Client: The target is zebrafish leucine-rich repeat-containing protein 39 (lrrc39), and the site lies in its loops.

Target sequence: MTGVTVCCGTVNSIKALWETRIKKTKDDLKKEKEQKDRRAVGRLTGAWEDRIILAKLKEKIVTEEGRVILRIEKEEWKTLPPALVQLSQIQEWQLHRIGLQRIPRFISSFQSLIVLDLSRNSVTEIPKEIGKLTRLRELLLSYNRVSYVPEELGCCENLEKLELAMNRDLDELPTQLSNLKKLSHLDLSMNQFTTIPDCVVNLPSLEWLDMGSNILETLPDNIHRMEKLHTLWLPRNELEYLPDNISRMKSLDTLVLSKNKLRDIPPLMEGMSNLRFVNFRDNPLTYDVTLPDLNEDVEEEENDREMFGREFMNFYIQEARKRGSQNFTSVLNVMLEGVSETA

Starting nanobody: EVQVVESGGGLVQPGGSLRLSCAASGFTFSSYSYAMAWYRQAPGNQHERVAIITSGGSTRYPDSVKGRFTISRDNAKNTGYLQMNSLKSEDTAVYYCAARYWGEGYRPEYDYWGQGTQVTVSS

This is the structural model for those sequences.
Amino acid sequence: MTGVTVCCGTVNSIKALWETRIKKTKDDLKKEKEQKDRRAVGRLTGAWEDRIILAKLKEKIVTEEGRVILRIEKEEWKTLPPALVQLSQIQEWQLHRIGLQRIPRFISSFQSLIVLDLSRNSVTEIPKEIGKLTRLRELLLSYNRVSYVPEELGCCENLEKLELAMNRDLDELPTQLSNLKKLSHLDLSMNQFTTIPDCVVNLPSLEWLDMGSNILETLPDNIHRMEKLHTLWLPRNELEYLPDNISRMKSLDTLVLSKNKLRDIPPLMEGMSNLRFVNFRDNPLTYDVTLPDLNEDVEEEENDREMFGREFMNFYIQEARKRGSQNFTSVLNVMLEGVSETA
Amino acid sequence: EVQVVESGGGLVQPGGSLRLSCAASGFTFSSYSYAMAWYRQAPGNQHERVAIITSGGSTRYPDSVKGRFTISRDNAKNTGYLQMNSLKSEDTAVYYCAARYWGEGYRPEYDYWGQGTQVTVSS
Repeated sequence: MTGVTVCCGTVNSIKALWETRIKKTKDDLKKEKEQKDRRAVGRLTGAWEDRIILAKLKEKIVTEEGRVILRIEKEEWKTLPPALVQLSQIQEWQLHRIGLQRIPRFISSFQSLIVLDLSRNSVTEIPKEIGKLTRLRELLLSYNRVSYVPEELGCCENLEKLELAMNRDLDELPTQLSNLKKLSHLDLSMNQFTTIPDCVVNLPSLEWLDMGSNILETLPDNIHRMEKLHTLWLPRNELEYLPDNISRMKSLDTLVLSKNKLRDIPPLMEGMSNLRFVNFRDNPLTYDVTLPDLNEDVEEEENDREMFGREFMNFYIQEARKRGSQNFTSVLNVMLEGVSETA
Repeated sequence: EVQVVESGGGLVQPGGSLRLSCAASGFTFSSYSYAMAWYRQAPGNQHERVAIITSGGSTRYPDSVKGRFTISRDNAKNTGYLQMNSLKSEDTAVYYCAARYWGEGYRPEYDYWGQGTQVTVSS
């Protein structure tokens, strides 16, 4: 009996992608209808429009588990009206697939905000006013068009989760991001980073980092400074080697390096006792190594993940040492055999 | 079909300059998130990336060429460039342009390579 693992989840990953696409299509169709209804309301006269819009916004407020939430879905709001400031006690914005193009500067009026979830919009810019949100714990901006992160984000001292996946032009972060003392979860996947920024390496509390599907060619030599990092996702990059100091990442539990350009595995990684899951699939490793074929049946255990991960890594390291030693021995034997024959 | 074609190579004396061009077709720089890179390969060696420019405009160079090579692009002409100054005999190689773009499908990155252009630095 078994818990299904990431290693065994290729079919499940495909199904999840299909389900996500179906949901997106249905959500898009509903959004178009609701947009038309809102436009009809917006044709009323000026002061009356403001009162109608505010009343409409109040209908979008829900209370769940003691939190006051502004939830808008399936309705187009390219911009948010200034009247929203009158509802400044809102603690969460959950604004998905509304076509939002800008985070308003009046965001600073929402001093009670804990969660700002603007995933899957068209946001191009994070305003400097974001830095006034000192109670903010989650900023979710995945699937937007953000190309620049302001240094003022470093003032959000309570921020625990930052997601900026699939902001296709994002390739840098401000040095002030290292001021985020509570940041434990950072998703920078599907962007254009060429290295792990120093400010990320210097985050004191980071536990989870995803930089998959970027253009990383190397990892910083000081990567071991990430002392609390237990999960590191780096699939689909351009890594050719790993720094030896990666073996000093003592909290690392999960390391995904699939679909890179790695030629070898640092031997000191053999001593990483906390590393439970490691994935080197689809790398051009120098030595062709195959674990013994003992278990093709996956329903008995989670052996595939563990055997292809950590066991594969350790076996590879030992074979690399062995073959390096054999090459030296073979050269020496040829030299000795040549001397014997001449005698 | 996506293609990149290099031009501008040739013979130059040490200390000279060359500007390589990389013309792209089958996609437009302004319509997609992309990165453009230049690689070189001398006989018997593996490919070395000598420059990369990201969609956001960030550039990166290895120490061997930093300060001498400059990558740039002109989105209106769908063309990337590598300006090579203060050339040395060690820069002699076939230079390849590569483009990577993040399309909308299942494969967020593709590599497209040109056929290469020879640069020879010799007195």

What should I know about this pair?

Consultant: The site includes target D169, D171, Q192, T194, I215 and E238, so it mixes acidic, polar and hydrophobic side chains. Every structure and binding verdict here is computed rather than measured. Numbering runs sequentially along each chain, without an antibody scheme. The starting nanobody cannot be placed confidently on the target. Each trial is compared with the best design so far, called the reference.

Client: Is it true, as my colleague thinks, that S31→R + R60→T binds more poorly than the start?

Consultant: No, it is predicted to bind more strongly and becomes the reference. A defined pose appears, with T60 in CDR2 hydrogen-bonding to target T194, while R31 in CDR1 makes no lasting contact. A short polar side chain may fit beside T194 better than a long arginine, though the two replacements are not separated.

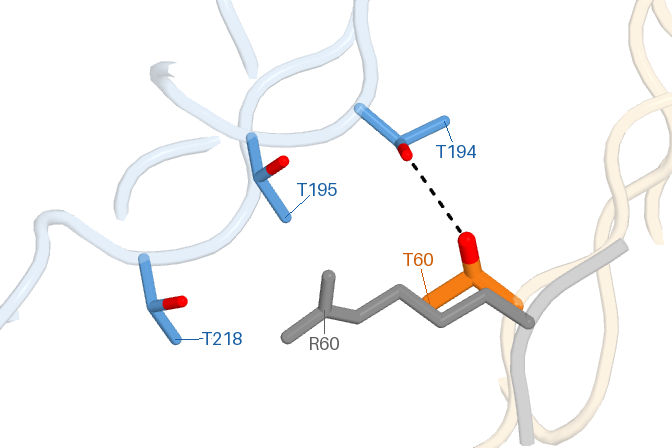
R60→T near target T194, T195 and T218, with the old side chain gray, the new one orange and target residues blue. In every panel, a dashed line is a polar contact in that particular model; the text counts only contacts that most of the models share.

Client: I'm worried Y34→Q + G56→N might wreck binding. Should I be?

Consultant: Yes, binding is predicted to worsen, so neither is kept. Binder Y34 grazes target Q192, and G56 grazes target D169 and D171; with the replacements, no reliable pose remains. Either the lost ring or the added bulk could be responsible.

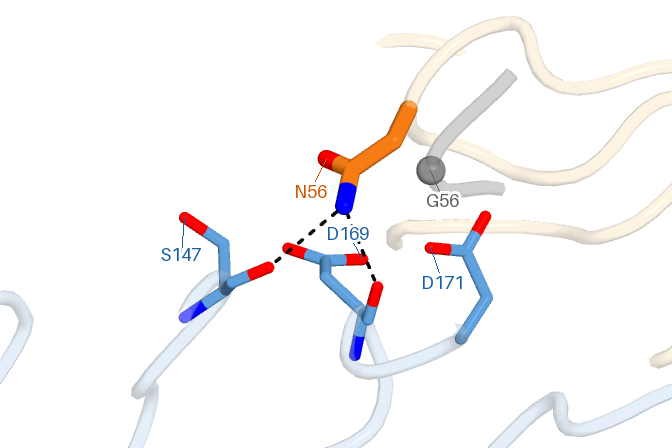
G56→N near target S147, D169 and D171.

Client: Does T60→N + P108→Y bind more tightly or more loosely than the reference?

Consultant: Neither; predicted binding is about equal, and the reference stays. N60 rests against target T194 in place of threonine's hydrogen bond, so that bond seems dispensable. Binder position 108 has no consistent contact either way.

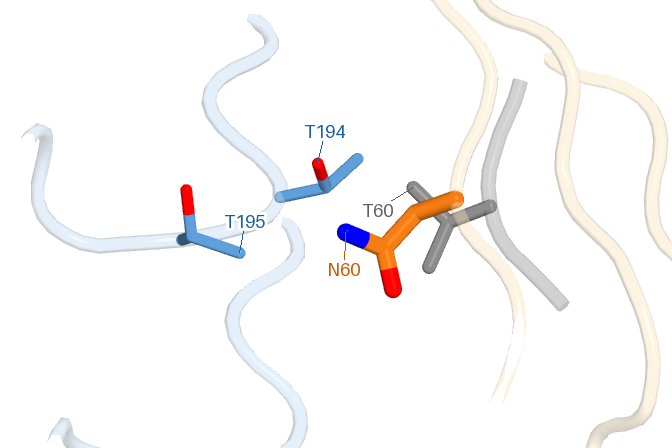
T60→N near target T194 and T195.

Client: My colleague expects T60→N + A98→V to bind more poorly. Is that so?

Consultant: No, modelled binding is comparable, and the pair is not adopted. N60 only brushes target T194, T195 and E217, and binder position 98 stays out of contact. Binder W102 gains packing and a backbone hydrogen bond with target R168, without a net benefit.

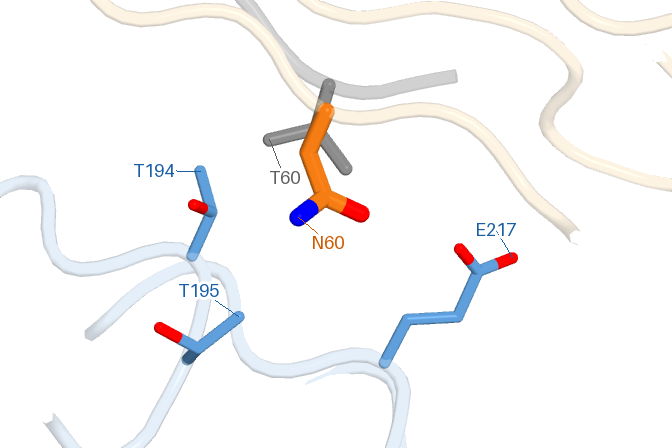
T60→N near target T194, T195 and E217.

Client: Should I worry about T60→N + Y110→F?

Consultant: No, it seems to leave predicted binding alone, and the reference holds. N60 trades the hydrogen bond for light contact with target T194 and T195, and neither ring at binder position 110 engages the target. Binder W102 settles against target R168 while binder Y106 leaves target M190, perhaps an even exchange.

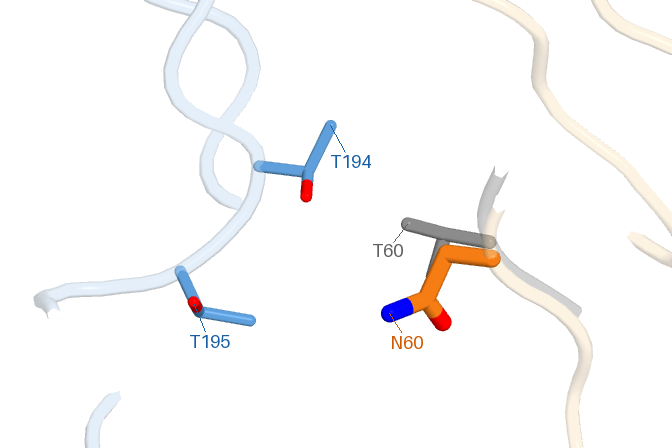
T60→N beside target T194 and T195.

Client: Is binding tighter or looser with S58→T + T60→N?

Consultant: Slightly tighter in the prediction, making this the reference. The pose shifts. T58 keeps a hydrogen bond to target D171 but loses serine's backbone bond and packing, and N60 lies against target T194 without threonine's bond. Again binder W102 gains target R168 as binder Y106 loses target M190. No single contact clearly explains the small gain.

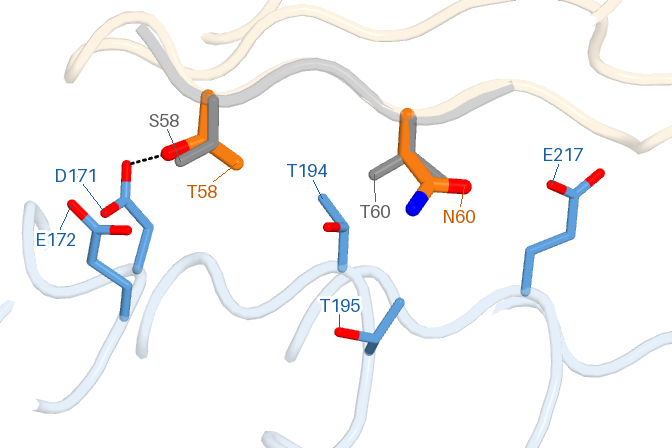
S58→T + T60→N near target D171, E172 and T194, with the old binder laid onto the new pose.

Client: Is my colleague right that T58→S + G103→S weakens binding?

Consultant: No, computed binding is comparable, so the reference stands. In a shifted pose, S58 recovers its packing and backbone hydrogen bond with target D171. Binder position 103 moves from skimming target R168 to skimming M166. Either small hydroxyl side chain seems to suit the aspartate.

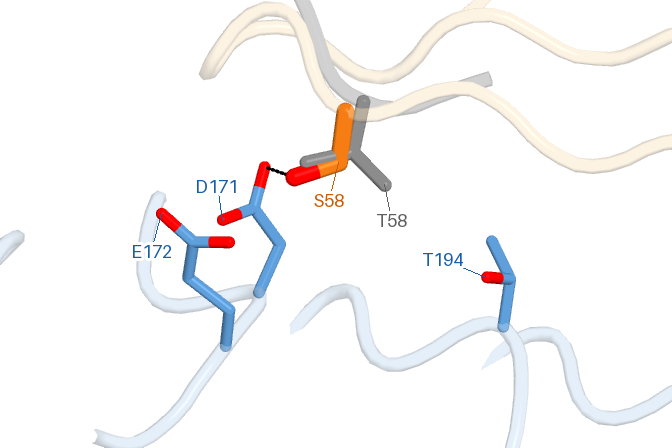
T58→S near target D171, E172 and T194.

Client: Could T58→S + Y101→V damage binding?

Consultant: Yes, binding is predicted to worsen, and the pair is dropped. S58 still hydrogen-bonds to target D171 and adds packing, while neither Y101 nor V101 holds a target contact. The contacts don't explain the loss. Since the pose shifts, the tyrosine may help shape CDR3.

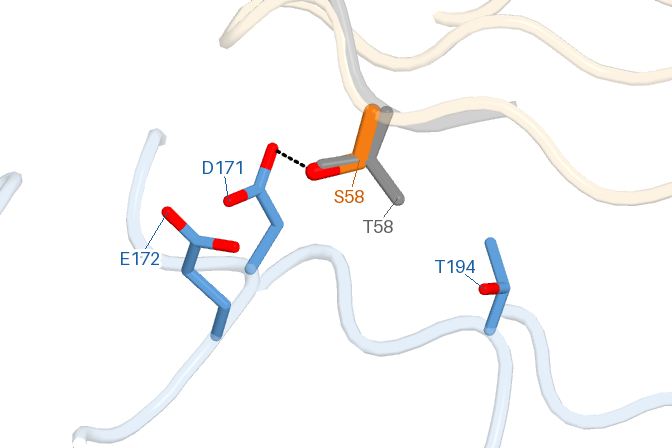
T58→S beside target D171, E172 and T194.

Client: Does A35→T + T58→S tighten or loosen binding?

Consultant: It loosens predicted binding greatly and is discarded. In the reference, binder A35 lightly touches target Q192 and I215, and T58 bonds to target D171; the variant cannot be placed reliably. Serine at 58 is tolerated in other trials, so I suspect branched threonine crowds the space at 35.

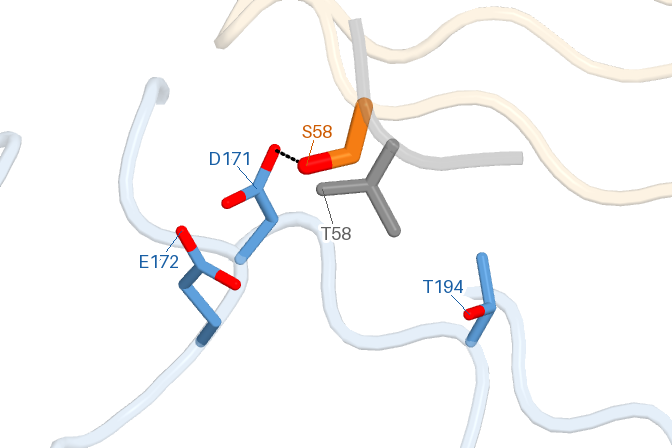
T58→S with target D171, E172 and T194.

Client: My colleague thinks T58→S + A99→T binds more poorly. Do you agree?

Consultant: No, expected binding is comparable, and the reference is unchanged. Binder position 99 has no stable contact before or after. The pose shifts, S58 adds packing to its bond with target D171, and binder Y106 returns to target M190, all without a clear advantage.

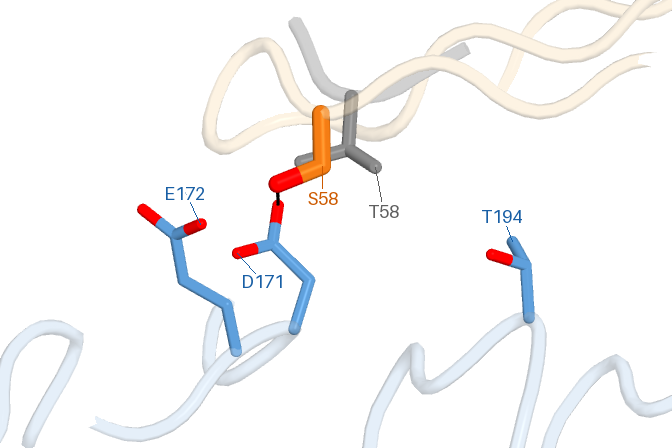
T58→S alongside target D171, E172 and T194.

Client: Is T58→S + P108→S cause for concern?

Consultant: No, predicted binding hardly changes, and the reference remains. The pose shifts and S58 regains its fuller contact with target D171. Binder position 108 again stays unengaged, and appears to tolerate serine as well as tyrosine.

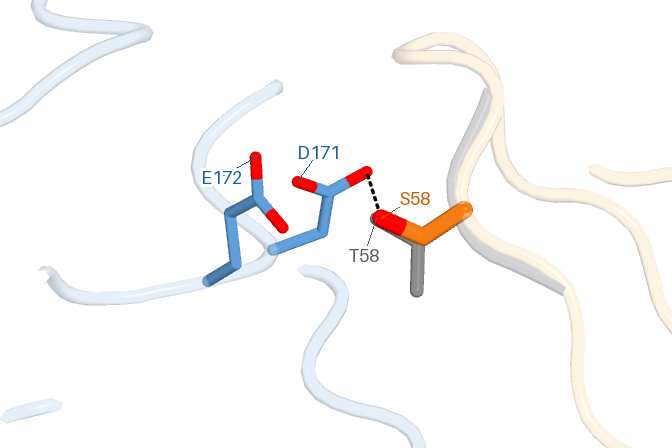
T58→S near target D171 and E172, with the old binder laid onto the new pose.

Client: Which way does R31→S + Y32→G + T58→S move binding?

Consultant: It is predicted to be tighter, and all three carry forward. Binder positions 31 and 32 have no steady contact before or after, and S58 adds packing on target D171. Binder W102 now lies against target N191 and hydrogen-bonds to its backbone. Trimming CDR1 may let the tryptophan settle, although no replacement is isolated.

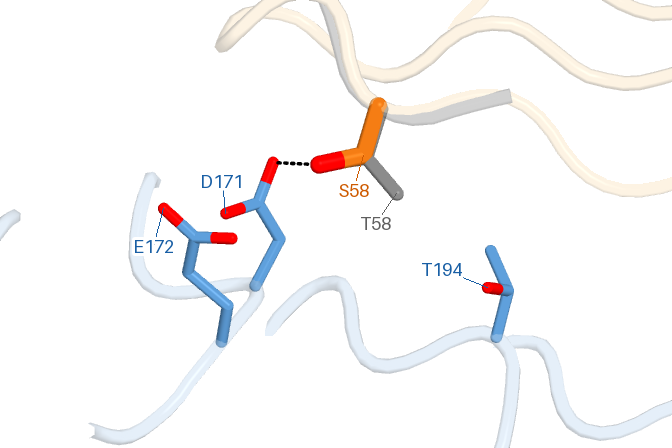
T58→S near target D171, E172 and T194.

Client: Is it true that S31→R + G32→Y + Y101→T binds more poorly, as my colleague suspects?

Consultant: Yes, far more poorly in the prediction, so the reference stays. None of these positions steadily contacts the target in the reference, yet the variant has no dependable pose. Restoring the bulky CDR1 pair may contribute, and this second setback on replacing Y101 suggests that it supports the loop.

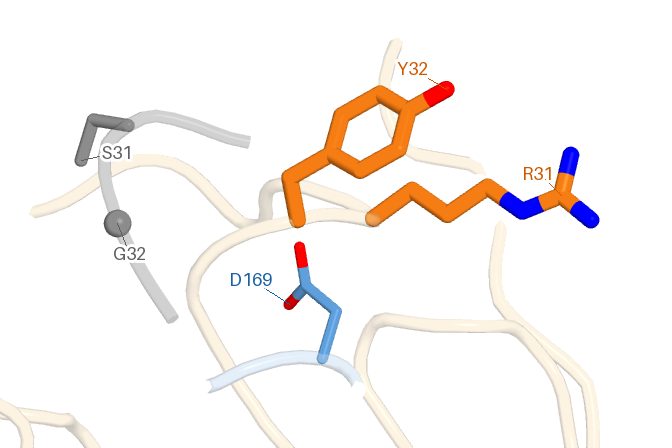
S31→R + G32→Y near target D169, with the old binder laid onto the new pose.

Client: I'm uneasy about S31→R + G32→Y + Y106→F. Should I be?

Consultant: Yes, modelled binding worsens, and none is kept. R31 and Y32 find no lasting partner, and F106 loses tyrosine's faint contact with target M166. As the pose shifts, binder E104 gains a salt bridge with target R168, but binder W102 loses its packing on target N191. That fits an indirect CDR1 effect, though F106 may share the blame.

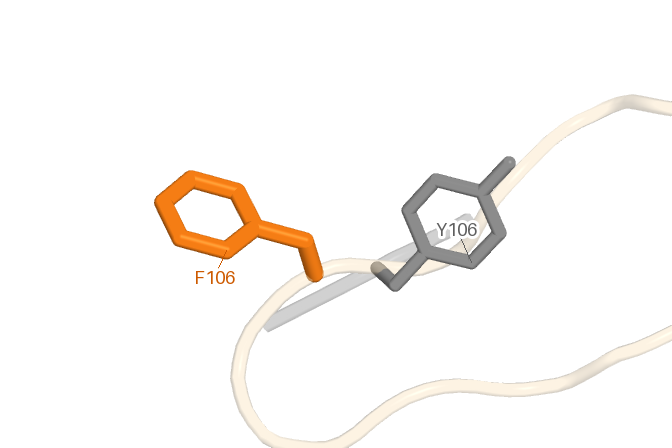
Y106→F, with no target residue close enough to be drawn.

Client: Does G105→Y + Y106→G bind more tightly or more loosely?

Consultant: More tightly, by prediction, and it becomes the reference. Both positions skim target M166 before and after, and Y105 also brushes target Y143. Such light contacts explain little; exchanging the ring and the flexible glycine may give CDR3 a more comfortable shape.

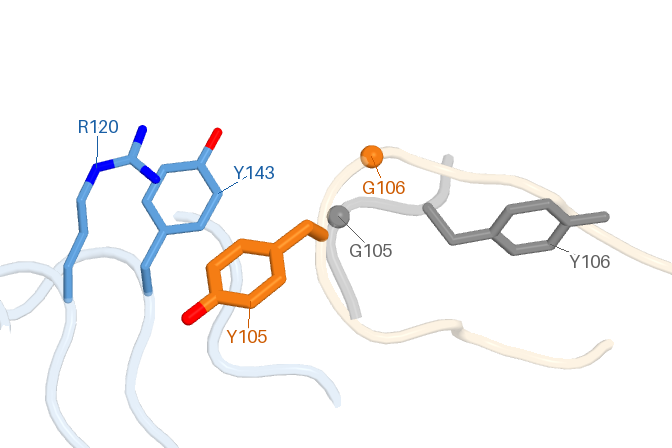
G105→Y + Y106→G near target R120 and Y143.

Client: My colleague expects poorer binding from G56→R + Y105→G + G106→Y. Is that fair?

Consultant: No, computed binding is comparable, and the reference is retained. Where G56 merely grazes target D171, R56 forms salt bridges with target D171 and E172, hydrogen-bonds to the S147 backbone, and rests against S147, D169 and D171. Binder Y106 packs against target Y143, M166 and M190, while binder S58 loses its packing on D171. Arginine suits this acidic patch and may offset undoing the CDR3 exchange, but the extra contacts bring no net gain.

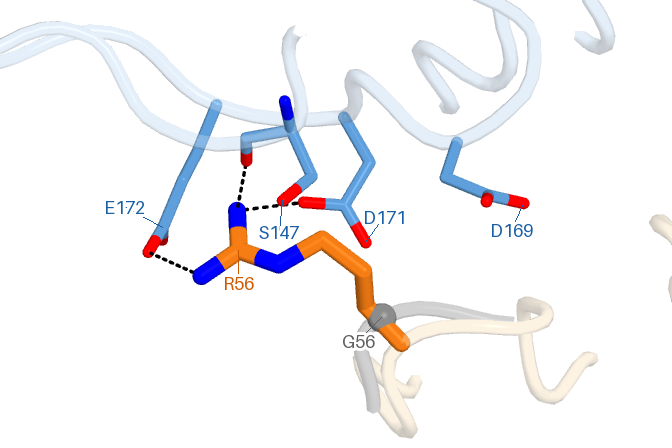
G56→R near target S147, D169, D171 and E172.

Client: Might S58→N + R100→K + G103→S wreck binding?

Consultant: No, it is expected to enhance it, and all three enter the reference. Like serine, N58 hydrogen-bonds to and packs against target D171. K100 keeps the salt bridge with target E238 but gives up arginine's packing on target I215. Binder position 103 still skims target M166 and R168, and binder Q46 loses a hydrogen bond to target R263. These contacts don't account for the gain or single out a replacement.

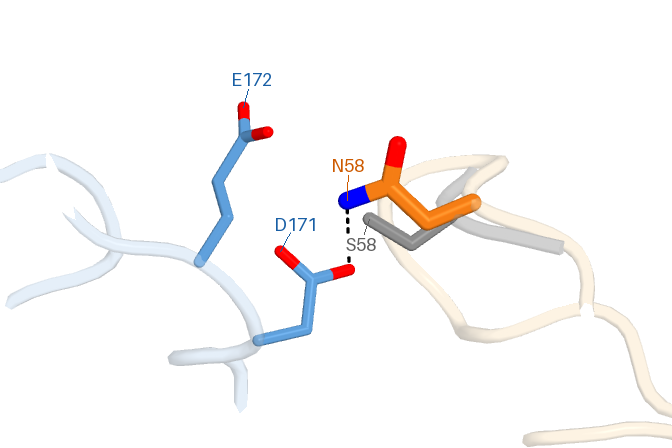
S58→N near target D171 and E172.

Client: Is P62→K + K100→R tighter or looser than the reference?

Consultant: Probably looser in the prediction, so it is not kept. Framework P62 barely reaches target E217, whereas K62 forms salt bridges with target E217 and E240. R100 keeps target E238 and regains I215, and binder N58 adds a hydrogen bond to target E172. The likely loss is unexplained by these contacts, though exposed salt bridges often contribute little because water competes for the charges.

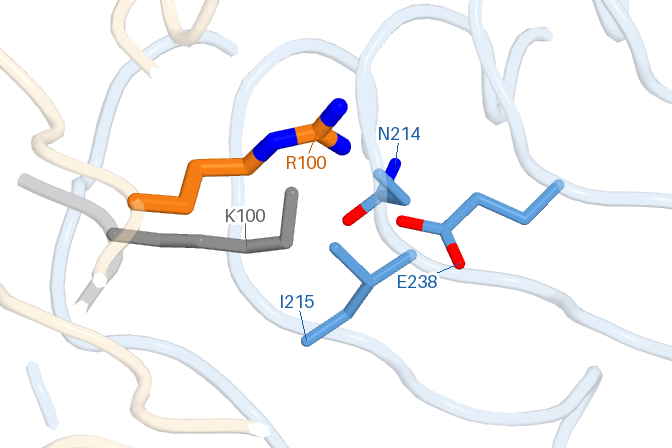
K100→R near target N214, I215 and E238.

Client: Does K100→R + R107→W bind more poorly, as my colleague believes?

Consultant: Your colleague is probably right, according to the prediction, and the reference stands. Binder R107 only grazes target R236, while W107 lies against target M190, S213 and R236. R100 again adds target I215, binder Y39 packs against target E238, and binder Q46 recovers its bond to target R263. Both trials restoring R100 appear to lose ground despite added contacts, hinting that lysine fits better without proving it.

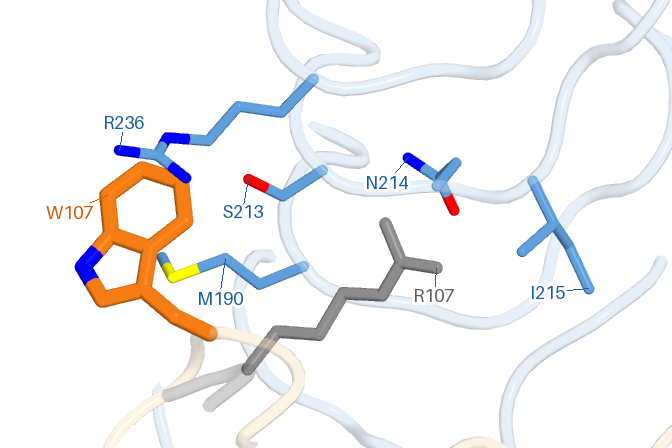
R107→W near target M190, S213 and R236.

Client: Which design is best overall?

Consultant: The one carrying Y32→G + S58→N + R60→N + R100→K + G103→S + G105→Y + Y106→G. It is predicted to bind far better than the start, with moderate confidence in its interface.

Final sequence: EVQVVESGGGLVQPGGSLRLSCAASGFTFSSGSYAMAWYRQAPGNQHERVAIITSGGNTNYPDSVKGRFTISRDNAKNTGYLQMNSLKSEDTAVYYCAAKYWSEYGRPEYDYWGQGTQVTVSS

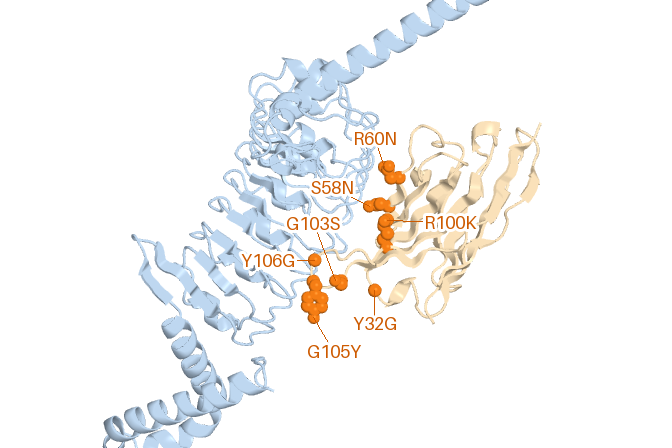
The whole final complex, with the target pale blue, the binder pale orange and side chains that differ from the start as orange spheres.

Client: What does this target want from a binder?

Consultant: The predictions favor compact polar side chains along its polar loops. Binder S33 hydrogen-bonds to target R168 and D169, S55 to target D169 and Q192, and T54 and N58 to target D171, while N60 rests on target T194. Positive charge suits target E238, which pairs with binder R49 and K100 and takes a hydrogen bond from binder Y39. Binder E104 pairs with target R145.

For packing, binder I52 covers target I215, and the large ring of binder W102 spans target R168, N191, Q192 and I215. Many of these binder positions are never varied, so their importance is inferred from the modelled structure.

Around that interface, the predictions favor small residues at binder positions 31 and 32, tyrosine at 101, tyrosine then glycine at 105 and 106, and probably lysine at 100. They discourage enlarging A35, replacing Y101, or combining Y34→Q + G56→N, although each lesson comes from grouped replacements. They also give no reason to chase contacts for their own sake: the variants adding salt bridges at 56 or 62, or a large ring at 107, bring no predicted improvement.